# A two-helix minibinder on a mucin-16-like protein

The binder covered a surface of a mucin-16-like protein from Phasianidae, the pheasant family, where a helical face meets neighbouring loops. The target sequence may be a single domain of that protein.

Target: MRCRSRVLRHGFLSCRSVRQGDNTGVDLVCSYRKEPSSPDLDRVGLYHEVSNKTRAISRLGPYSLDRTSLYVNGYNEQPVTQPVTPTPTRPPTTPPGLERFTVNLTITNLPYDSDLHVPHSAKLNTTQRVMTTLLNRLLKDTSIGPSFLGCATTAFRYG

Starting binder, 65 residues: NNRRREEYDQFMREMEQHMYAFQEFLDEEYRENGTVSEFEMEMFEDFSEILREMREDYEEELRRQ

Modelled complex:
């Protein structure tokens, strides 16, 4: 493999791979119960509630966050120039009274590992459980909390 | 199987490092503000419980082998 950059390490030059980075992108789909007379999801308001609860998008529990990476149902206050476009939520079938929205974010202190794509791996299962548990608690403590049903991780990505 | 065990143990150490870092963050918050946010404490408890359950599941799996 040819070196793409030179890095001094322990007094000698070393090569870095193109996959280097400690960031992991996380995509989730979340659900809440919407009464017919209720307003549609206020994604801008919810974005700012999440921002406040994560200390301006800096931390979610044990994880550090990329301050520019939060999307709530496709909304970001300062869109990232990366070509990553959050996919709008399109559930295959939505039961009556159930609505869904997406959440995307990037963790900066969780090294991306291909085991996050291995079905039933301990890393996948545990990381999914941590992410859904923490985000569920956060969203339960927002304006949608009374109607909030939960989130599920749909993907982990090199971020 | 020894490789899988080593990978799992390494992952558990990484998770424990996250737990310790989170605890240090809470200690610093207490030191700075005199209190710790109930929200942050609840997330710490959630994370700690997940790690405890993971360890128990792993130990049970080892007993079956």
């Amino acid at each position: 493999m040819r070196c793409r950059s030179r890095v001094l390490r322990h007094g000698f030059l070393s090569c870095r791979s193109v996959r280097q980075g400690d960031n992991t992108g996380v995509d989730l789909v979340c659900s809440y119960r919407k009464e017919p007379s209720s307003p549609d999801l206020d994604r801008v308001g919810l974005y700012h509630e999440v921002s406040n609860k994560t200390r301006a998008i800096s931390r979610l529990g044990p994880y550090s966050l990329d301050r520019t990476s939060l999307y709530v149902n496709g909304y970001n206050e300062q869109p990232v120039t990366q070509p990553v476009t959050p996919t709008p939520t399109r559930p295959p079938t939505t039961p009556p009274g159930l609505e869904r929205f997406t959440v995307n974010l990037t963790i900066t202190n969780l090294p991306y590992d291909s085991d996050l794509h291995v079905p039933h791996s301990a890393k996948l299962n545990t990381t999914q459980r941590v992410m859904t548990t923490l985000l569920n608690r956060l969203l339960k403590d927002t304006s949608i909390g009374p109607s909030f049903l939960g989130c599920a991780t749909t993907a982990f990505r090199y971020g | 199987n020894n490789r899988r065990r080593e990978e799992y143990d390494q992952f558990m150490r990484e998770m424990e490092q996250h737990m310790y870092a989170f605890q240090e963050f809470l200690d610093e918050e207490y030191r700075e503000n005199g209190t710790v946010s109930e929200f942050e404490m609840e997330m710490f408890e959630d994370f700690s419980e997940i790690l405890r359950e993971m360890r128990e599941d792993y130990e049970e799996e080892l007993r079956r082998q």

On the target, the helical face ran from Ala122 to Leu138 and lay beside a loop carrying Gly61, Pro62 and Tyr63. The target's Arg55, Arg59, Lys123, Arg129 and Arg137 supplied positive charge around this patch.

All structures here were computed, and every shift in binding reflects a prediction of the interface rather than a measurement. Each mutant was compared with the parent sequence, the best design up to that point.

## The target's helical face and its flanks

The first mutant changed glutamate 14 to asparagine and phenylalanine 47 to lysine, producing much weaker predicted binding. In the parent, Glu14 formed a salt bridge with target Lys123, and Phe47 rested on target Pro62 and Val130. The mutant could not be placed reliably. Putting a charge on that nonpolar patch was a plausible cause, although neither change was tested alone.

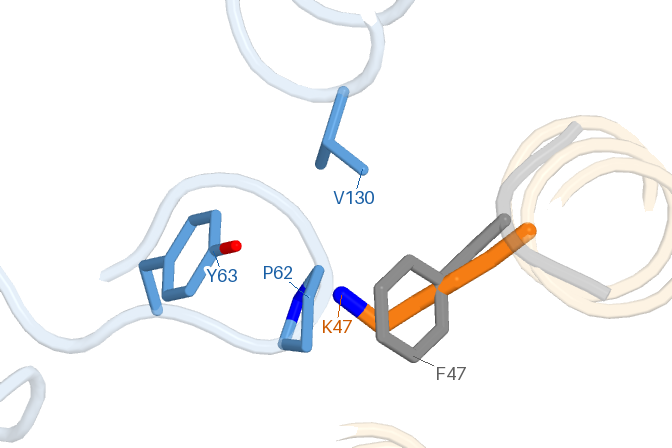
Phenylalanine 47 to lysine, overlaid on the parent's pose near target Pro62, Tyr63 and Val130, with the old side chain gray, the new one orange and target residues blue. These views use one predicted model apiece and draw its polar contacts as dashes; some don't hold up in repeat predictions, and the text doesn't count them.

With phenylalanine 11 changed to threonine and aspartate 46 to asparagine, computed affinity was on par with the parent. Phe11 had covered target Ala122, Lys123 and Thr126, while the smaller threonine reached only Ala122. Asn46 stayed against target Thr133 but lost the salt bridge to Arg137. New contacts from binder Glu7 to target Ser121 and Ala122 may have compensated.

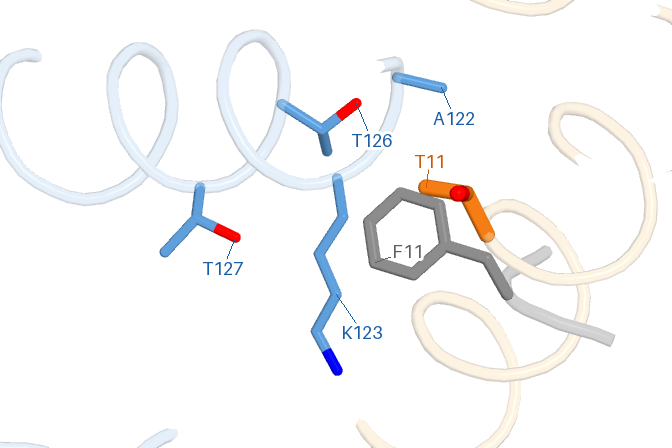
Phenylalanine 11 to threonine, with target Ala122, Lys123, Thr126 and Thr127.

For phenylalanine 11 to tyrosine with glutamate 53 to lysine, predicted binding was lower. The tyrosine gained a hydrogen bond to target Thr127 but left Ala122. Binder Glu53 had paired with target Arg129, and the lysine found no lasting partner. Reversing the charge beside an arginine may have hurt, but either change could have been responsible.

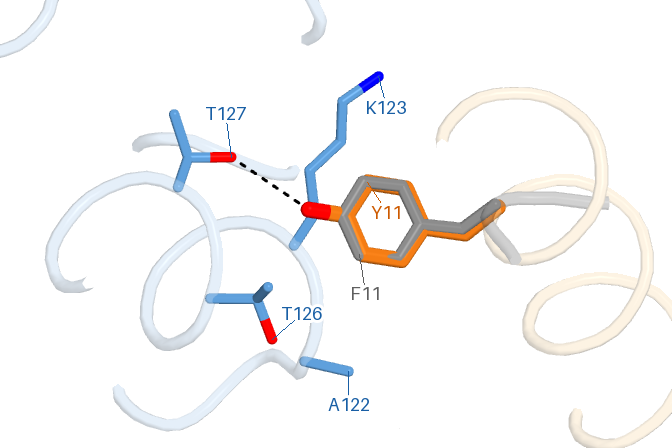
Phenylalanine 11 to tyrosine, with target Ala122, Lys123, Thr126 and Thr127.

Changing phenylalanine 25 to glutamate and aspartate 46 to glutamate weakened modelled binding. Position 25 kept target Arg59 but lost Arg55. Glu46 still lay on target Thr133, yet no longer bridged to Arg137 despite carrying the same charge as aspartate.

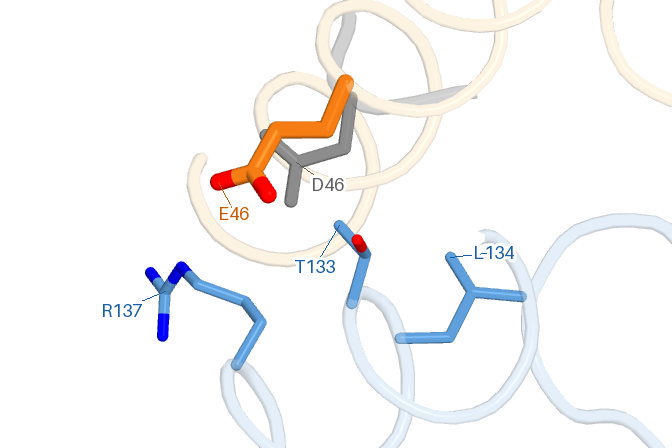
Aspartate 46 to glutamate, with target Thr133, Leu134 and Arg137.

In silico, the affinity of the aspartate 46 to proline mutant fell far below the parent's. The salt bridge disappeared, and proline only grazed target Thr133 and Arg137. Proline cannot donate a backbone hydrogen bond, so it probably also distorted the binder's second helix.

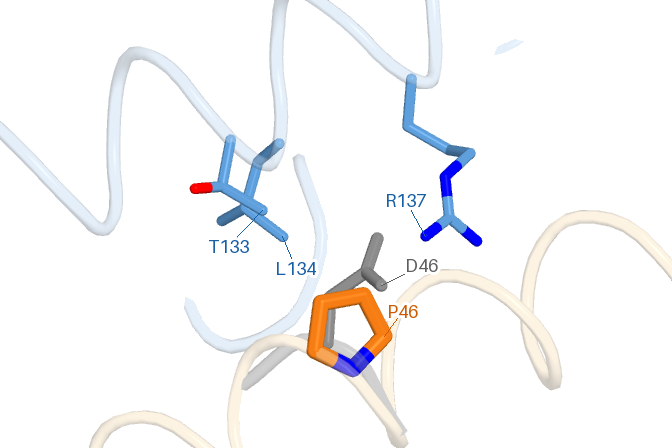
Aspartate 46 to proline, with target Thr133, Leu134 and Arg137.

For aspartate 46 to glycine, expected binding was lower. Glycine made only marginal contact with target Thr133 and none with Arg137. Since the asparagine mutant had tolerated losing the salt bridge, lost packing and a more flexible helix seemed likelier explanations than charge alone.

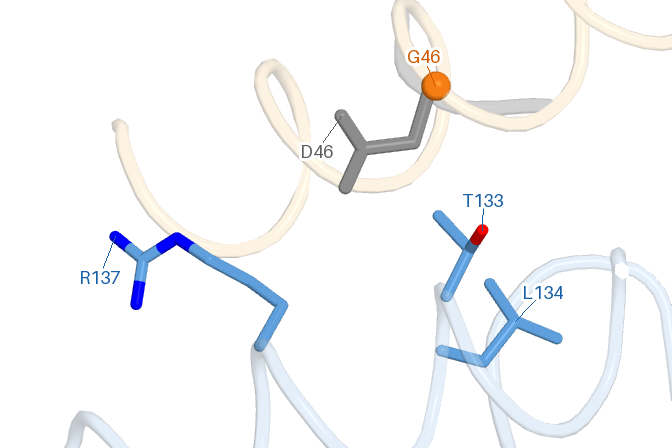
Aspartate 46 to glycine, with target Thr133, Leu134 and Arg137.

## The loops around target Arg59 and Tyr63

Phenylalanine 25 to glutamate, on its own, left predicted binding essentially unaltered. Contact with target Arg55 was again lost, while binder Glu40 gained a salt bridge to target Arg59. This suggested that the earlier double mutant had suffered from the longer side chain at position 46, alone or in combination.

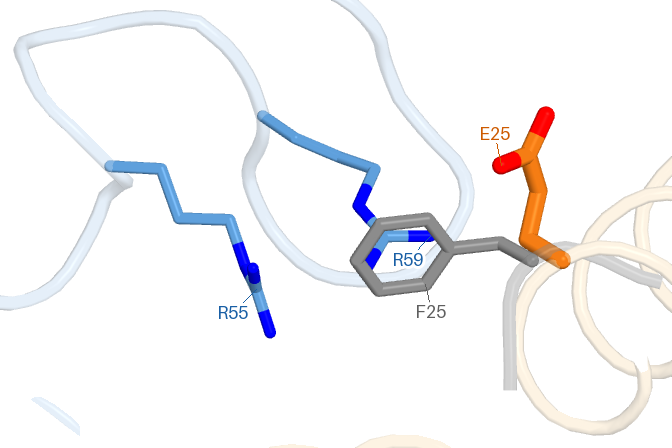
Phenylalanine 25 to glutamate, with target Arg55 and Arg59.

The histidine 18 to asparagine mutant had a computed affinity close to the parent's. His18 had rested on target Tyr63 and hydrogen-bonded to the backbone of Asn109. Asparagine merely brushed these residues and Pro62, so the histidine's contacts had apparently added little.

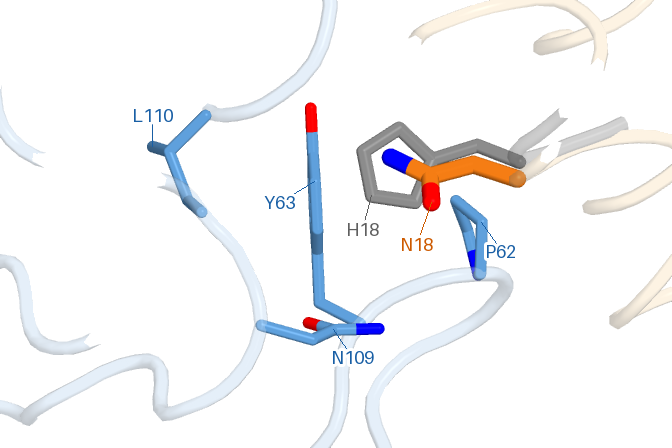
Histidine 18 to asparagine, with target Pro62, Tyr63, Asn109 and Leu110.

For histidine 18 to leucine, predicted binding was higher, and this mutant became the parent sequence. Leucine gave up the hydrogen bond and lay against both Tyr63 and Asn109 of the target. A nonpolar side chain probably suited the tyrosine ring better than either polar one, and would be cheaper to remove from water. The gain came even though binder Glu14 now sat near the like-charged target Asp113.

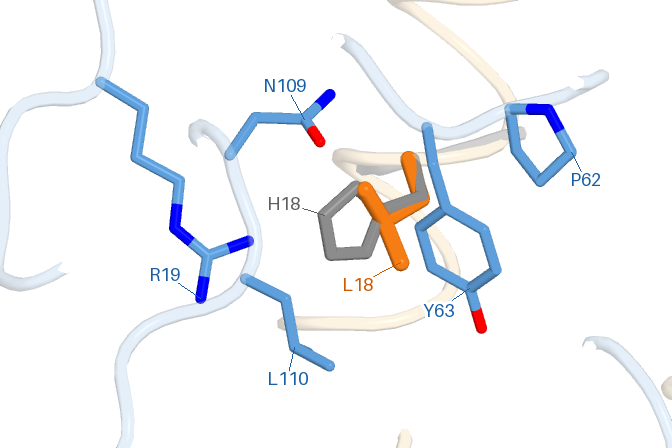
Histidine 18 to leucine, with the old binder overlaid on the new pose near target Pro62, Tyr63, Asn109 and Leu110.

## The two ends of the target helix

Changing glutamate 7 to serine and phenylalanine 39 to leucine produced no clear shift in modelled binding. Glu7 had no stable partner in this parent, and serine only skimmed target Asp115. Leu39 retained the ring's contacts with target Arg137 and Leu138 and added Lys53. Binder Met43 moved from target Gly61 toward Leu60 and Leu138.

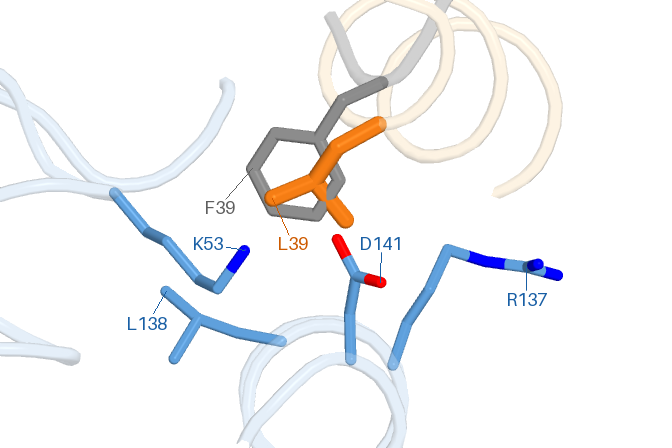
Phenylalanine 39 to leucine, with target Lys53, Arg137, Leu138 and Asp141.

In silico, the glutamate 42 to arginine mutant matched the parent's affinity. It still lay against target Arg137, but like charges replaced the salt bridge, and binder Glu40 lost its bridge to target Arg55. Water may have screened these charges enough to make them unimportant.

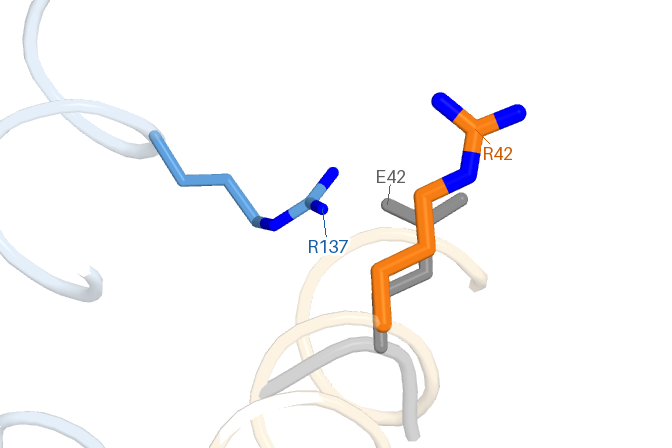
Glutamate 42 to arginine, with target Arg137.

For phenylalanine 11 to histidine with methionine 54 to phenylalanine, predicted binding was higher, and both changes entered the parent sequence. His11 kept target Ala122 and Lys123 and hydrogen-bonded to Thr126, where Phe11 had simply packed. Phe54 covered target Ala122 as well as Thr126, the methionine's partner. Binder Met15 also reached target Thr126 and Leu18 reached Pro62, while Ile50 left Thr133. A polar ring for the threonine hydroxyl and a broad nonpolar ring beside the alanine may have been complementary, but their contributions were not separated.

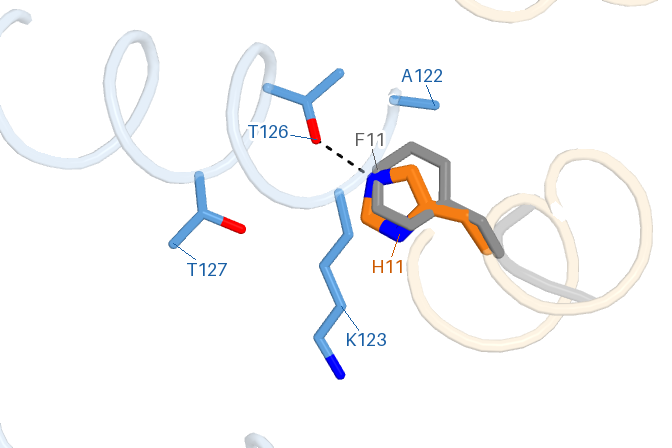
Phenylalanine 11 to histidine, with target Ala122, Lys123, Thr126 and Thr127.

Phenylalanine 39 to leucine with aspartate 57 to glutamate gave about the same computed binding as the new parent. Leucine preserved the contacts with target Lys53, Arg137 and Leu138, so an aromatic ring seemed unnecessary there. Neither acid at position 57 engaged the target consistently.

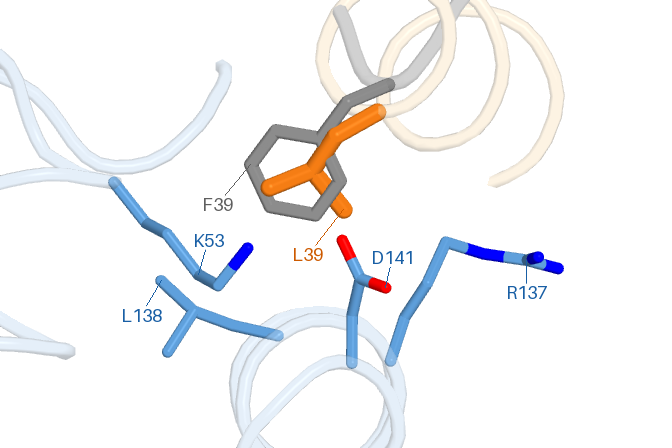
Phenylalanine 39 to leucine, with target Lys53, Arg137, Leu138 and Asp141.

Glutamate 42 to arginine was retried in this background, and its predicted affinity was level with the parent's. As before, it stayed against target Arg137 without a salt bridge, and binder Glu40 parted from target Arg55.

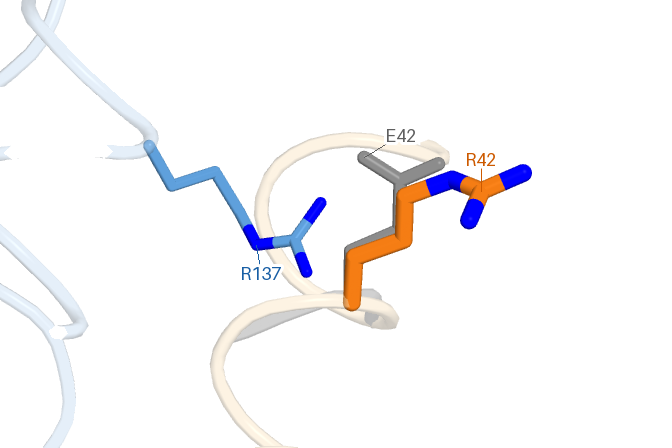
Glutamate 42 to arginine, with target Arg137.

## The rim and the contacts around target Thr126 and Arg129

For glutamate 7 to phenylalanine with alanine 21 to leucine, modelled binding was lower. In this parent, Glu7 touched target Ser121 and hydrogen-bonded to the backbone of Ala122. Phenylalanine touched both without that bond. Ala21 had been just within reach of target Arg59, Pro62 and Asn109, and leucine brushed only Asn109. Binder Leu18 lost target Asn109 and Met43 lost Gly61, so the added bulk may have disturbed the fit, although the contacts did not single out a cause.

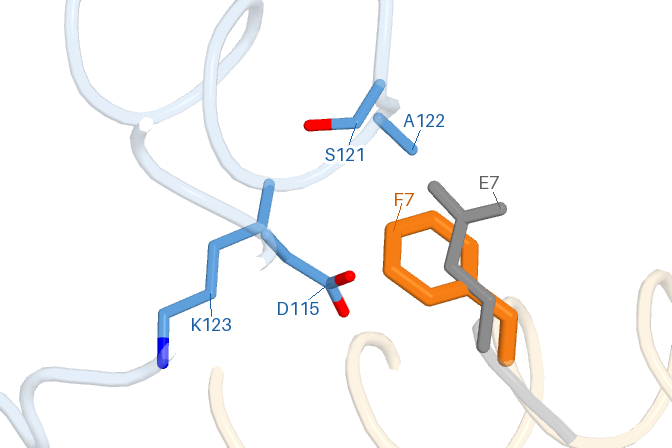
Glutamate 7 to phenylalanine, with target Asp115, Ser121, Ala122 and Lys123.

Changing phenylalanine 39 to leucine and glutamate 53 to glutamine left expected binding about where it was. Leu39 held target Lys53 and Arg137, and binder Met43 took over its contact with Leu138. Gln53 replaced the salt bridge to target Arg129 with a hydrogen bond, suggesting that a neutral acceptor was sufficient.

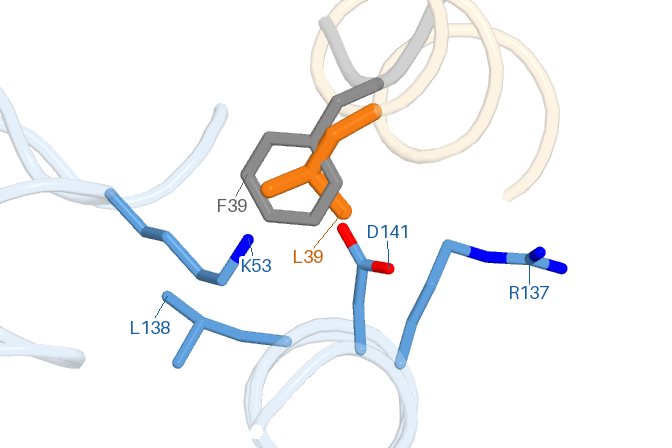
Phenylalanine 39 to leucine, with target Lys53, Arg137, Leu138 and Asp141.

With glutamate 7 changed to leucine and glutamate 42 to alanine, computed affinity was comparable to the parent's. Leu7 left target Ser121 and Ala122 for Asp115, while Ala42 still touched target Arg137 without a salt bridge. Neither glutamate appeared essential, which also made the lost hydrogen bond an unlikely sole cause of the Phe7 mutant's result.

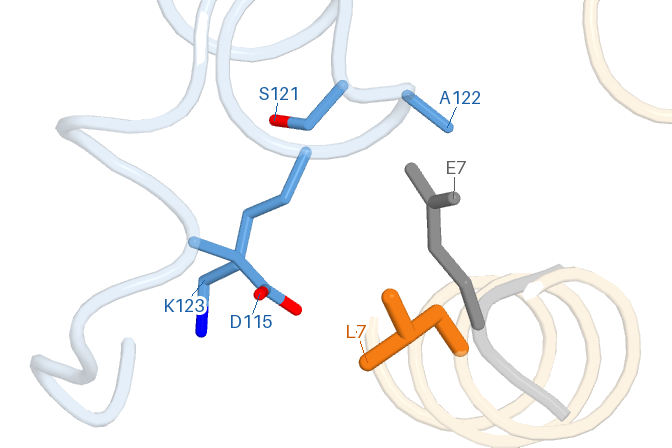
Glutamate 7 to leucine, with target Asp115, Ser121, Ala122 and Lys123.

For histidine 11 to aspartate with isoleucine 50 to threonine, predicted binding was lower. Asp11 kept target Ala122 and the hydrogen bond to Thr126 but lost Lys123. Thr50 hydrogen-bonded to target Thr133 and gave up isoleucine's packing on Arg129 and Val130. The binder shifted on the target, with Leu18 leaving Asn109 and Met43 leaving Gly61. Polar bonds apparently did not replace the lost packing, though the cost could not be assigned to either change.

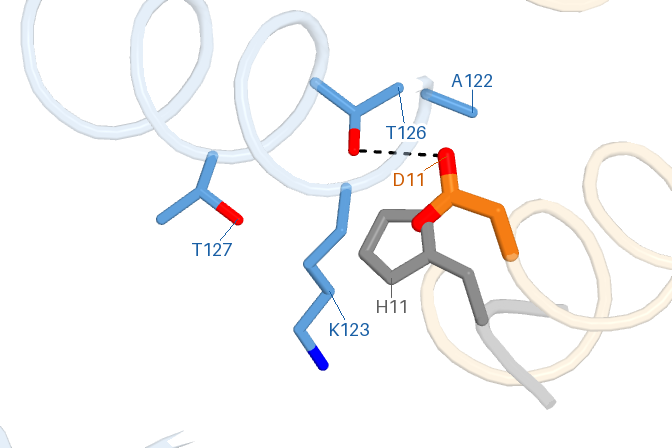
Histidine 11 to aspartate, with target Ala122, Lys123, Thr126 and Thr127.

Aspartate 57 to glutamate alone produced essentially unaltered binding in the prediction. Neither side chain held a contact with the target, consistent with a position outside the interface.

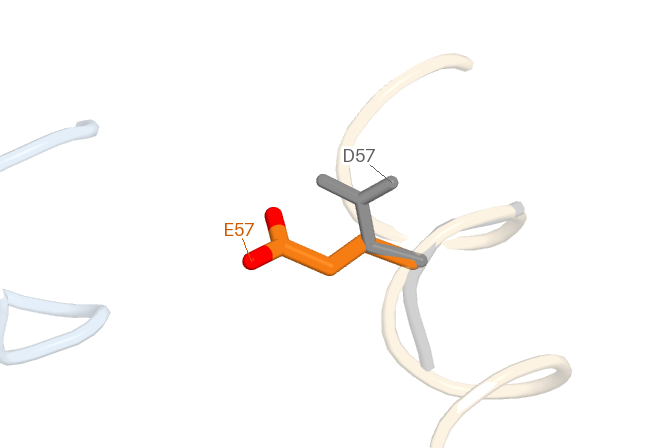
Aspartate 57 to glutamate, with no target residue close enough to be drawn.

## What the target favored

The best design carried histidine 18 to leucine, phenylalanine 11 to histidine and methionine 54 to phenylalanine. It was predicted to bind better than the starting design, with a confidently modelled interface.

Final binder: NNRRREEYDQHMREMEQLMYAFQEFLDEEYRENGTVSEFEMEMFEDFSEILREFREDYEEELRRQ

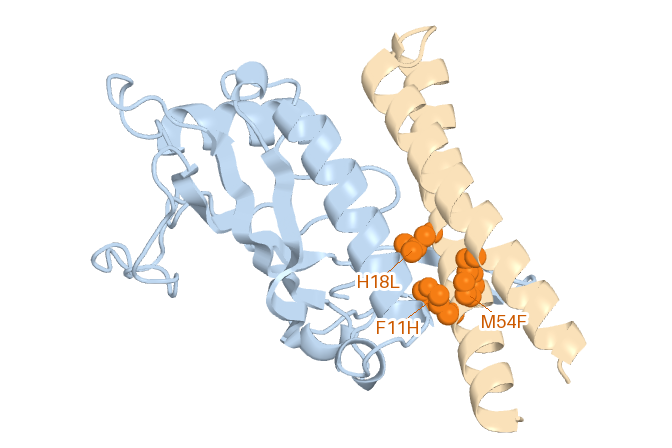
The final complex, with the target pale blue, the binder pale orange and side chains that differ from the start as orange spheres.

The predictions favored nonpolar packing through the middle of the site. The clearest evidence was for leucine at binder position 18, against target Pro62, Tyr63 and Asn109. His11 and Phe54 were favored as a pair around target Ala122 and Thr126. Phe47 and Ile50 covered target Val130 and seemed worth keeping nonpolar, although both were changed only in double mutants. Binder Phe22 and Met43 packed by target Gly61 and were never varied.

Binder position 46 suited a short polar side chain against target Thr133: aspartate, or probably asparagine. Position 53 accepted glutamate or glutamine opposite target Arg129, and position 39 accepted phenylalanine or leucine. Binder Glu14 paired with target Lys123, but its importance was not isolated. Positions 25, 42 and 57 tolerated the single changes tried, and position 7 tolerated serine or leucine in double mutants.

The predictions argued most directly against proline or glycine at binder position 46, and probably against glutamate there. With less certainty, they disfavored lysine at 47 or 53, small polar residues at 11 and 50 together, and added bulk at 7 and 21 together.